The starting design was a 121-residue nanobody that sat against a helical face of a rubrerythrin diiron-binding domain-containing protein from Eubacteriales. All structures were computer models, and all effects on binding were predicted from them rather than measured.

Target sequence: MDMKHGISITTRDRLLRAFEDSMELVRDYQCYSSEIEDDKRVFDVFKEFAEDEGTHASKLLEILKEYDAK

Starting nanobody: QGQLVESGGGLVQPGGSLRLSCADAGDDIRFYAMAWYRQAPGKERELVARIGIVGTTTYADFVKGRFTISRDNAKSTLYLQMNSLKPEDTAMYYCARIVPRSSSGDEIPYWGQGTRVTVSA

Folding the sequences together gives this model.
Amino acid sequence: MDMKHGISITTRDRLLRAFEDSMELVRDYQCYSSEIEDDKRVFDVFKEFAEDEGTHASKLLEILKEYDAK
Amino acid sequence: QGQLVESGGGLVQPGGSLRLSCADAGDDIRFYAMAWYRQAPGKERELVARIGIVGTTTYADFVKGRFTISRDNAKSTLYLQMNSLKPEDTAMYYCARIVPRSSSGDEIPYWGQGTRVTVSA
């Protein structure tokens, strides 16, 4: 981002960053769960959190599509 | 935009198998939970199977281990492997993308035209 004086962060910028952060968390939780062999409860929590964060990402993506369709 | 197109339906004898496919021509399915629904004549459309974004699966009770939902994100394709088919499985089968509503937390299925499965007794 190369802005003039008074850098402006738009709502779309926040949505895009939040979407990318959510997808990064999905990948992290999935990776963590796939490496856990010694605690089924923690494995289950990370898998659940991966799905939950995926839902957050889906919702953000739908809103981004609305912004890009305008 | 993004049209789901189901295929692989057909006529099969009881005990037989079919593999349904669903291609998404416009959107990348890896960002969504996906599902299969079915509707028999005169009945309400009902969930058959759901697969989450990272592969967590949920099945309707009537499936009883006979069907397997899967996804191939590289091909943007959803599958339903149907084994041990019964006459009561006869229905139109619909692929669905599950979209959370921004304002209510509800999830809305967006489905295609469907593919017909007939299990003749």

Numbering runs sequentially along each chain, not by an antibody scheme, and residues are the binder's unless marked as the target's. In CDR1, Phe31 and Tyr32 lay against the helices, and Asp27 formed a salt bridge with target Lys65. The CDR2 backbone from Ile53 to Thr56 hydrogen-bonded to target Glu51. In CDR3, Val99 to Ser102 met the target between its Thr55 and Ile63. Each mutant was built on the best design so far, the current lead, and its changes were kept only if predicted binding improved.

Tyr32→Asn replaced a ring that rested on target Ser58, Leu61 and Glu62 and hydrogen-bonded to target Glu62 and Lys65. With this change, predicted binding came out weaker than for the starting design. The mutant could not be placed reliably on the target. Asparagine was probably too short to cover the same surface or reach the same partners.

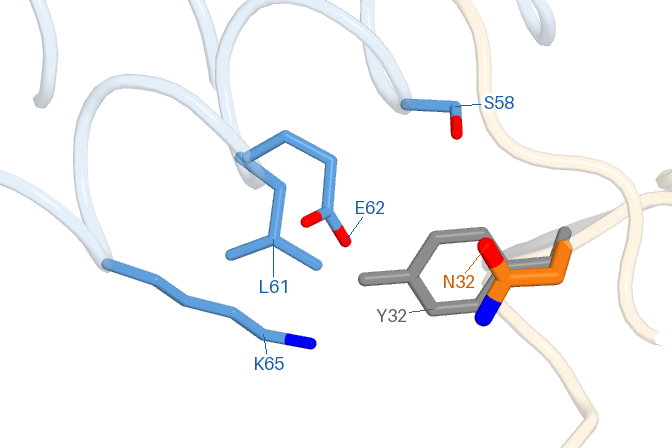
Tyr32→Asn beside target Ser58, Leu61, Glu62 and Lys65, with the old side chain gray, the new one orange and target residues blue. The close-ups each come from a single predicted structure, whose polar contacts are dashed; only those that persist from model to model count as bonds in the text.

Ile53→Val shortened a CDR2 residue that lay on target Gly54 and bonded through its backbone to target Glu51. Affinity was predicted to stay about where it was, and isoleucine remained. Valine made the same contacts, suggesting that the extra carbon contributed little in this setting.

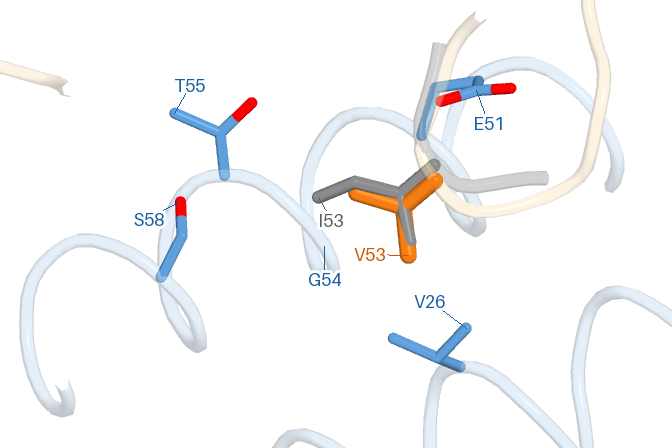
Ile53→Val near target Val26, Glu51, Gly54, Thr55 and Ser58.

Val54→Ala trimmed a CDR2 residue that touched target Gln30, Ala50 and Glu51, with a backbone hydrogen bond to the glutamate. The computed outcome was a gain, and the mutant became the current lead. Alanine kept those contacts and added a backbone hydrogen bond to target Gln30. Its small nonpolar side chain may have let the loop settle closer to the helices.

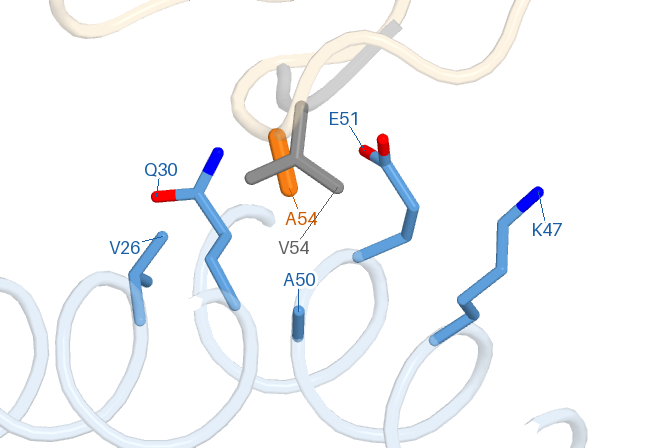
Val54→Ala among target Val26, Gln30, Lys47, Ala50 and Glu51.

Thr56→Ser removed a methyl group from a residue that leaned on target Glu51 and hydrogen-bonded to it through both backbone and side chain. The modelled complex stayed about as strong as before. Serine preserved all these interactions, so the shared hydroxyl probably mattered more than the methyl.

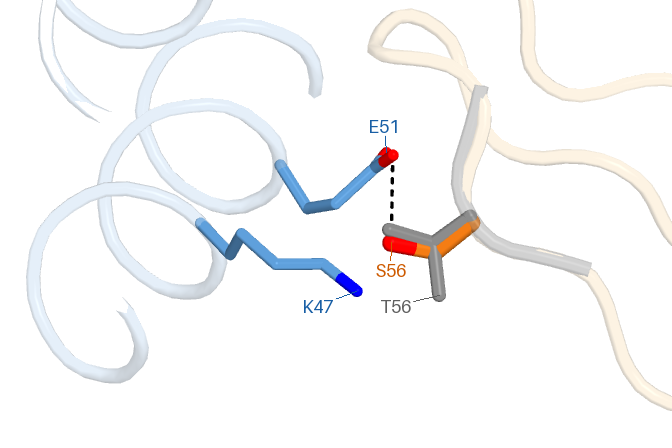
Thr56→Ser beside target Lys47 and Glu51.

Tyr32→His put a smaller ring where tyrosine spanned target Ser58, Leu61, Glu62 and Lys65. Versus the current lead, this mutant was predicted to be the weaker binder. Histidine hydrogen-bonded to target Ser58 and Glu62 and still rested on the latter, but lost target Leu61 and Lys65. The new polar contact apparently did not make up for the reduced coverage.

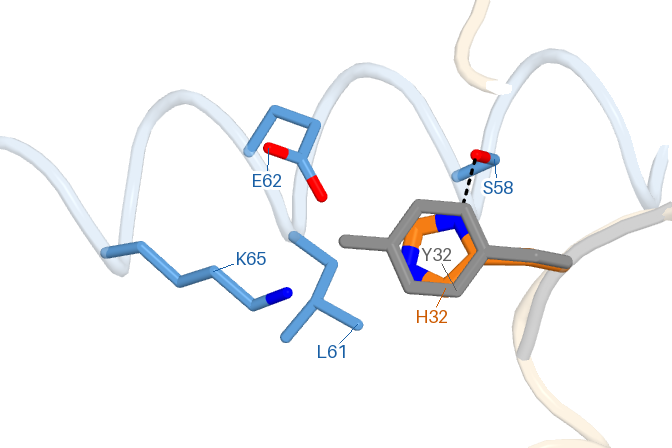
Tyr32→His with target Ser58, Leu61, Glu62 and Lys65.

Arg101→His altered a CDR3 residue that only grazed target Lys59 in the current lead. The mutant's predicted affinity came out roughly even. Histidine was just as peripheral, which probably explained why the exchange mattered so little.

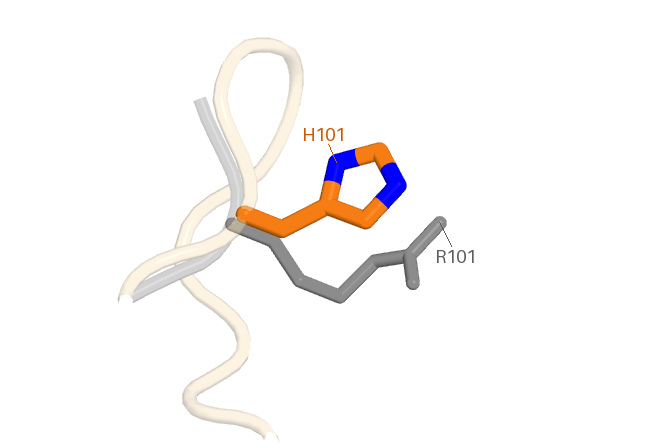
Arg101→His, with no target residue close enough to be drawn.

Ala54→Lys introduced a long, charged side chain where alanine nestled against target Gln30, Ala50 and Glu51. With lysine, computed binding came out far weaker than for the current lead. No dependable bound arrangement emerged. The space that held a methyl group probably could not take lysine without pushing CDR2 away from its hydrogen-bond partners.

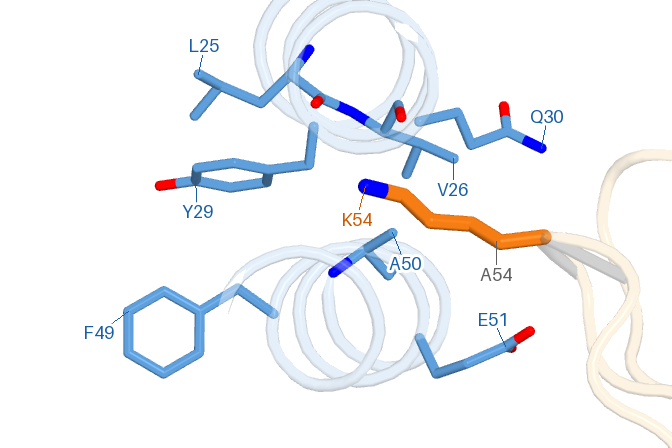
Ala54→Lys laid onto the earlier design's pose, among target residues including Val26, Tyr29, Gln30, Ala50 and Glu51.

Phe31→Tyr/Pro100→Lys changed CDR1 and CDR3 together. Phe31 had covered target Phe19, Met23 and Leu61, with a backbone hydrogen bond to target Ser58, while Pro100 had lain on target Thr55, Ser58 and Lys59. Affinity was predicted to decrease. Both new residues lost contact with target Ser58 but kept their other partners. A hydroxyl on a hydrophobic patch, the loss of proline's rigidity or a positive charge beside target Lys59 could each have contributed, but the changes were not tested separately.

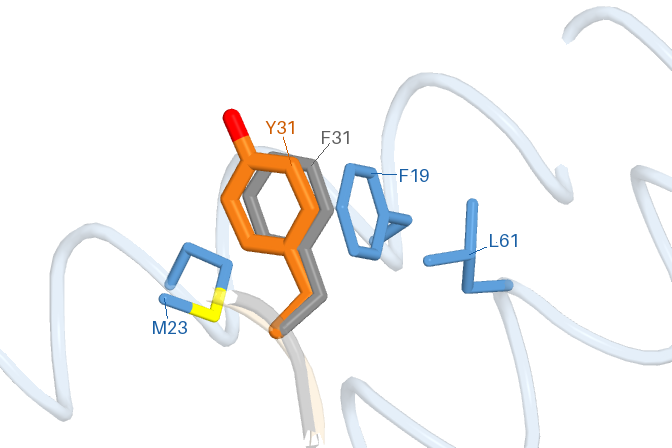
Phe31→Tyr against target Phe19, Met23 and Leu61.

Gly52→Tyr/Ser104→Gly replaced a CDR2 glycine in marginal contact with target Glu51 and a CDR3 serine in marginal contact with target Lys59. Relative to the current lead, the predicted outcome was a large loss. The model gave no trustworthy placement. A bulky ring might have distorted the start of CDR2, although extra flexibility in CDR3 could not be excluded as a cause.

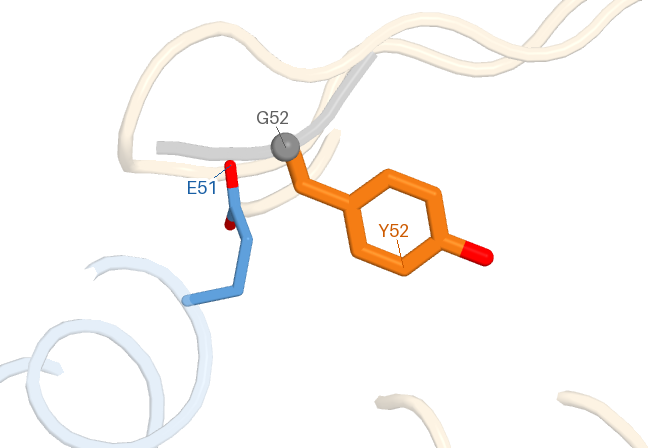
Gly52→Tyr near target Glu51.

Ala54→Thr placed a branched, polar side chain at alanine's contact with target Gln30, Ala50 and Glu51. Owing to this change, the modelled complex weakened greatly, and its geometry became uncertain. Size alone did not explain this, because the similarly shaped valine had bound in the starting model. Crowding combined with a poorly satisfied hydroxyl was a plausible cause.

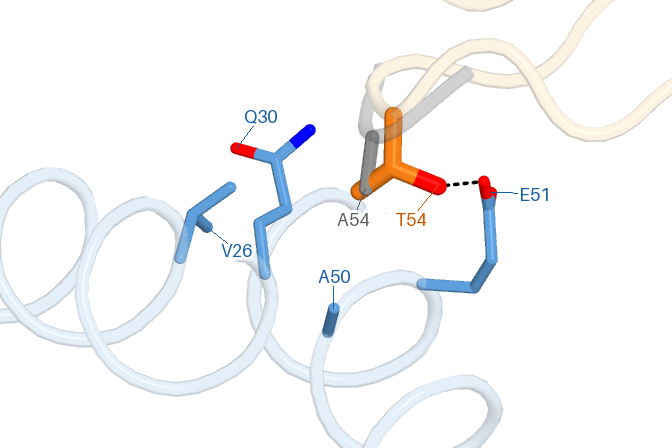
Ala54→Thr among target Val26, Gln30, Ala50 and Glu51.

Gly55→Leu added a side chain to a CDR2 residue whose backbone hydrogen-bonded to target Glu51. The mutant was predicted to bind about as well as the current lead. Leucine kept that bond and added no contact, suggesting that this position had room for bulk but gained nothing from it.

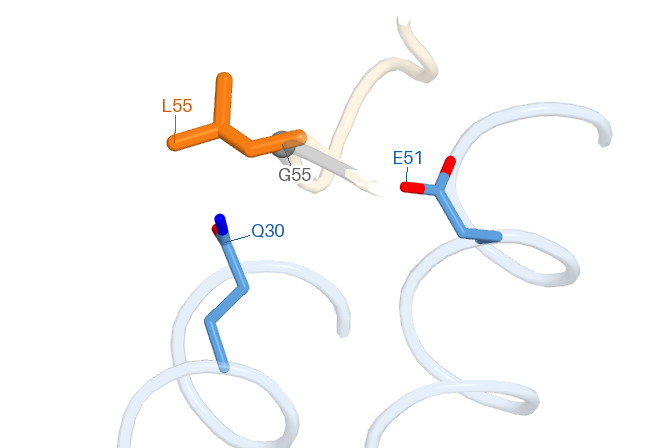
Gly55→Leu near target Gln30 and Glu51.

Ala54→Arg/Thr56→Ile replaced both the alanine tucked against target Gln30, Ala50 and Glu51 and the threonine whose hydroxyl bonded to that glutamate. Computed affinity came out far behind that of the current lead, with no credible binding position. Arginine probably crowded the site as lysine seemed to, and isoleucine had no hydroxyl to offer, but their shares of the loss were unresolved.

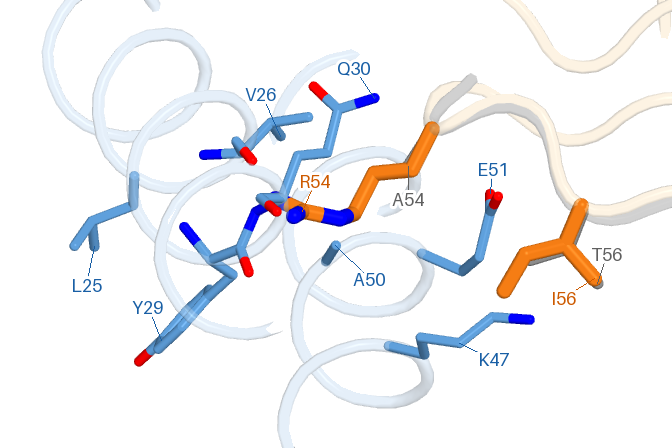
Ala54→Arg/Thr56→Ile laid onto the earlier design's pose, with target residues including Val26, Gln30, Lys47, Ala50 and Glu51.

Ile53→Val was tried again, now next to Ala54, with the isoleucine still touching target Gly54 and bonded to target Glu51. With this change, predicted binding came out stronger, and the mutant became the current lead. Valine retained both contacts and also met target Met23. Since the same change had been neutral next to Val54, the smaller neighbour may have allowed the loop to seat differently.

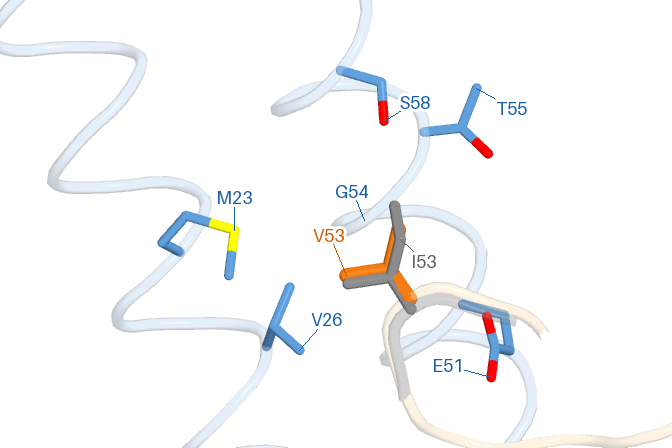
Ile53→Val with target Met23, Val26, Glu51, Gly54, Thr55 and Ser58.

Ala54→Asn put an amide where alanine met target Gln30, Ala50 and Glu51. Affinity was predicted to fall. The nanobody shifted: asparagine kept hold of target Glu51 but traded the other partners for target Lys47, hydrogen-bonding to its backbone. Phe31 lost target Phe19, Ser58 and Leu61. Asp28 gained a salt bridge with target Arg27, but the like-charged binder Arg30 also pressed against that arginine. A poor fit in CDR2 thus appeared to displace CDR1 as well.

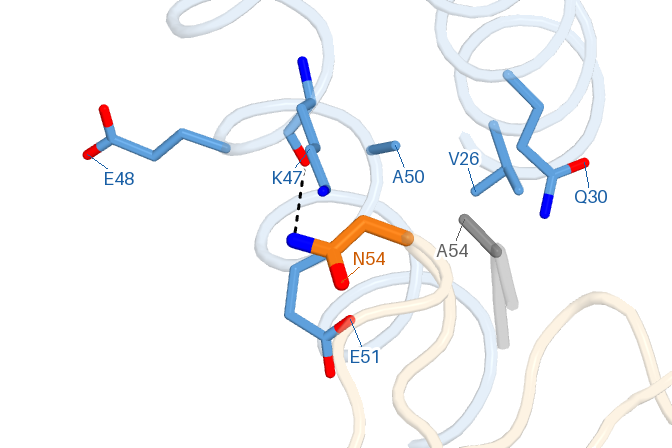
Ala54→Asn among target Val26, Gln30, Lys47, Glu48, Ala50 and Glu51.

Gly52→Arg changed only the glycine that brushed target Glu51. Against the current lead, the computed outcome was a large loss, and no reliable complex was obtained. Glycine's slight contact did not account for this. The loop may have needed the free space or backbone freedom of glycine, which would also fit the earlier mutant carrying tyrosine here.

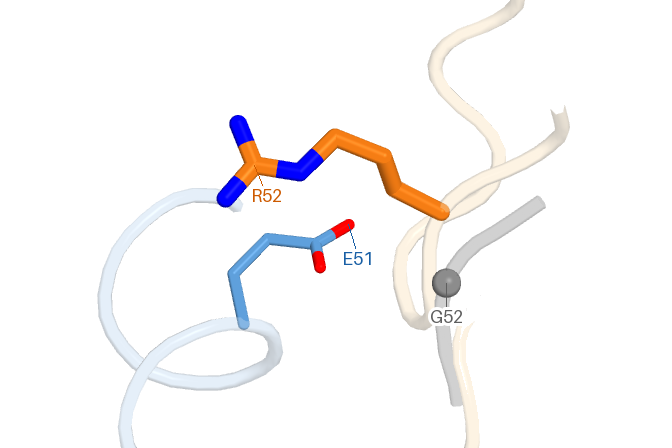
Gly52→Arg near target Glu51.

Gly55→Ser/Arg101→Gly exchanged the glycine bonded through its backbone to target Glu51 and the arginine that skirted target Lys59. Owing to the pair, the modelled complex strengthened, and both changes passed into the current lead. Ser55 kept the backbone bond and Gly101 stayed peripheral, so the contacts offered no explanation. Removing a positive charge near target Lys59 or steadying CDR2 might have helped, but histidine at 101 and leucine at 55 had been neutral, and neither change could be credited alone.

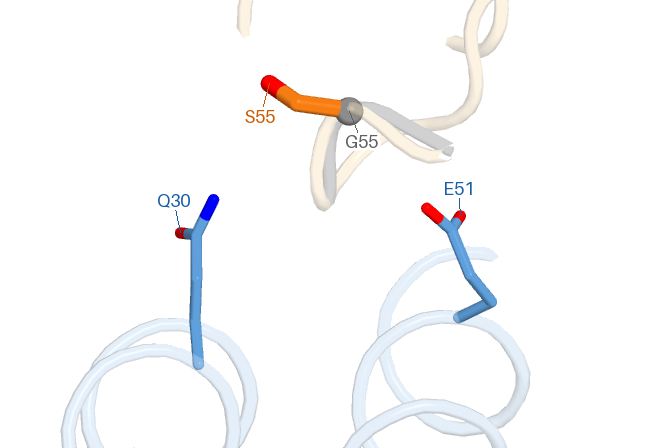
Gly55→Ser near target Gln30 and Glu51.

Tyr32→Leu substituted an aliphatic side chain for the ring that lay along target Ser58, Leu61 and Glu62 and hydrogen-bonded to target Glu62 and Lys65. Versus the current lead, this mutant was predicted to be a far weaker binder. Leucine touched only target Ser58. Hydrophobicity alone apparently could not replace a long, flat ring with a polar tip.

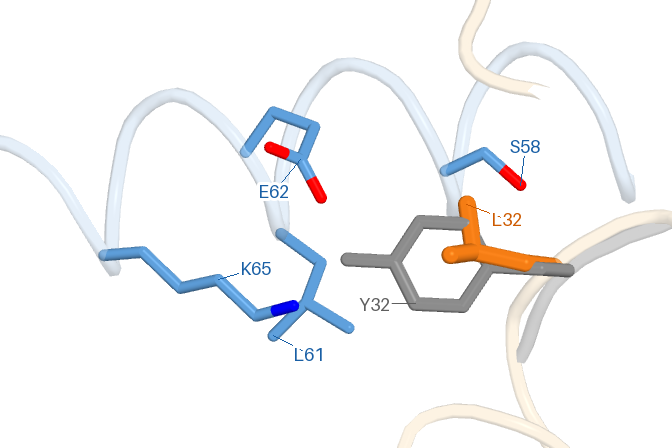
Tyr32→Leu beside target Ser58, Leu61, Glu62 and Lys65.

The best design overall carried Ile53→Val/Val54→Ala/Gly55→Ser/Arg101→Gly and was predicted to bind far better than the start. Its interface was modelled with moderate confidence. Asp28 rather than Asp27 now formed the salt bridge with target Lys65, and Thr56 also touched target Lys47.

Final nanobody: QGQLVESGGGLVQPGGSLRLSCADAGDDIRFYAMAWYRQAPGKERELVARIGVASTTTYADFVKGRFTISRDNAKSTLYLQMNSLKPEDTAMYYCARIVPGSSSGDEIPYWGQGTRVTVSA

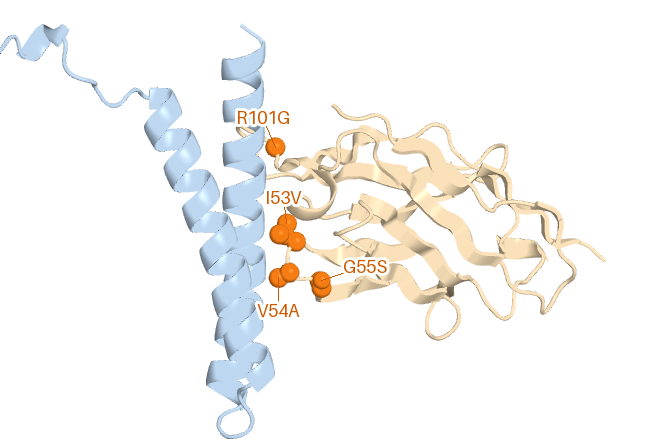
The whole final complex, with the target pale blue, the binder pale orange and the side chains that differ from the start as orange spheres.

Taken together, the predictions favored an aromatic CDR1 and a compact CDR2 whose backbone gripped target Glu51. Position 32 was best as tyrosine, reaching target Glu62 and Lys65, while asparagine, histidine and leucine all fell short. Phe31 on the target's Phe19, Met23 and Leu61 patch and Pro100 against target Thr55, Ser58 and Lys59 seemed worth keeping, although they were only changed together. In CDR2, the models favored glycine at 52, alanine at 54 and, alongside that alanine, valine at 53, with either threonine or serine supplying a hydroxyl at 56. Positions 55 and 101 were tolerant, with serine and glycine the best pairing tried. The changes to avoid, by these predictions, were bulk at 52, a larger polar or charged side chain at 54, and loss of the tyrosine at 32.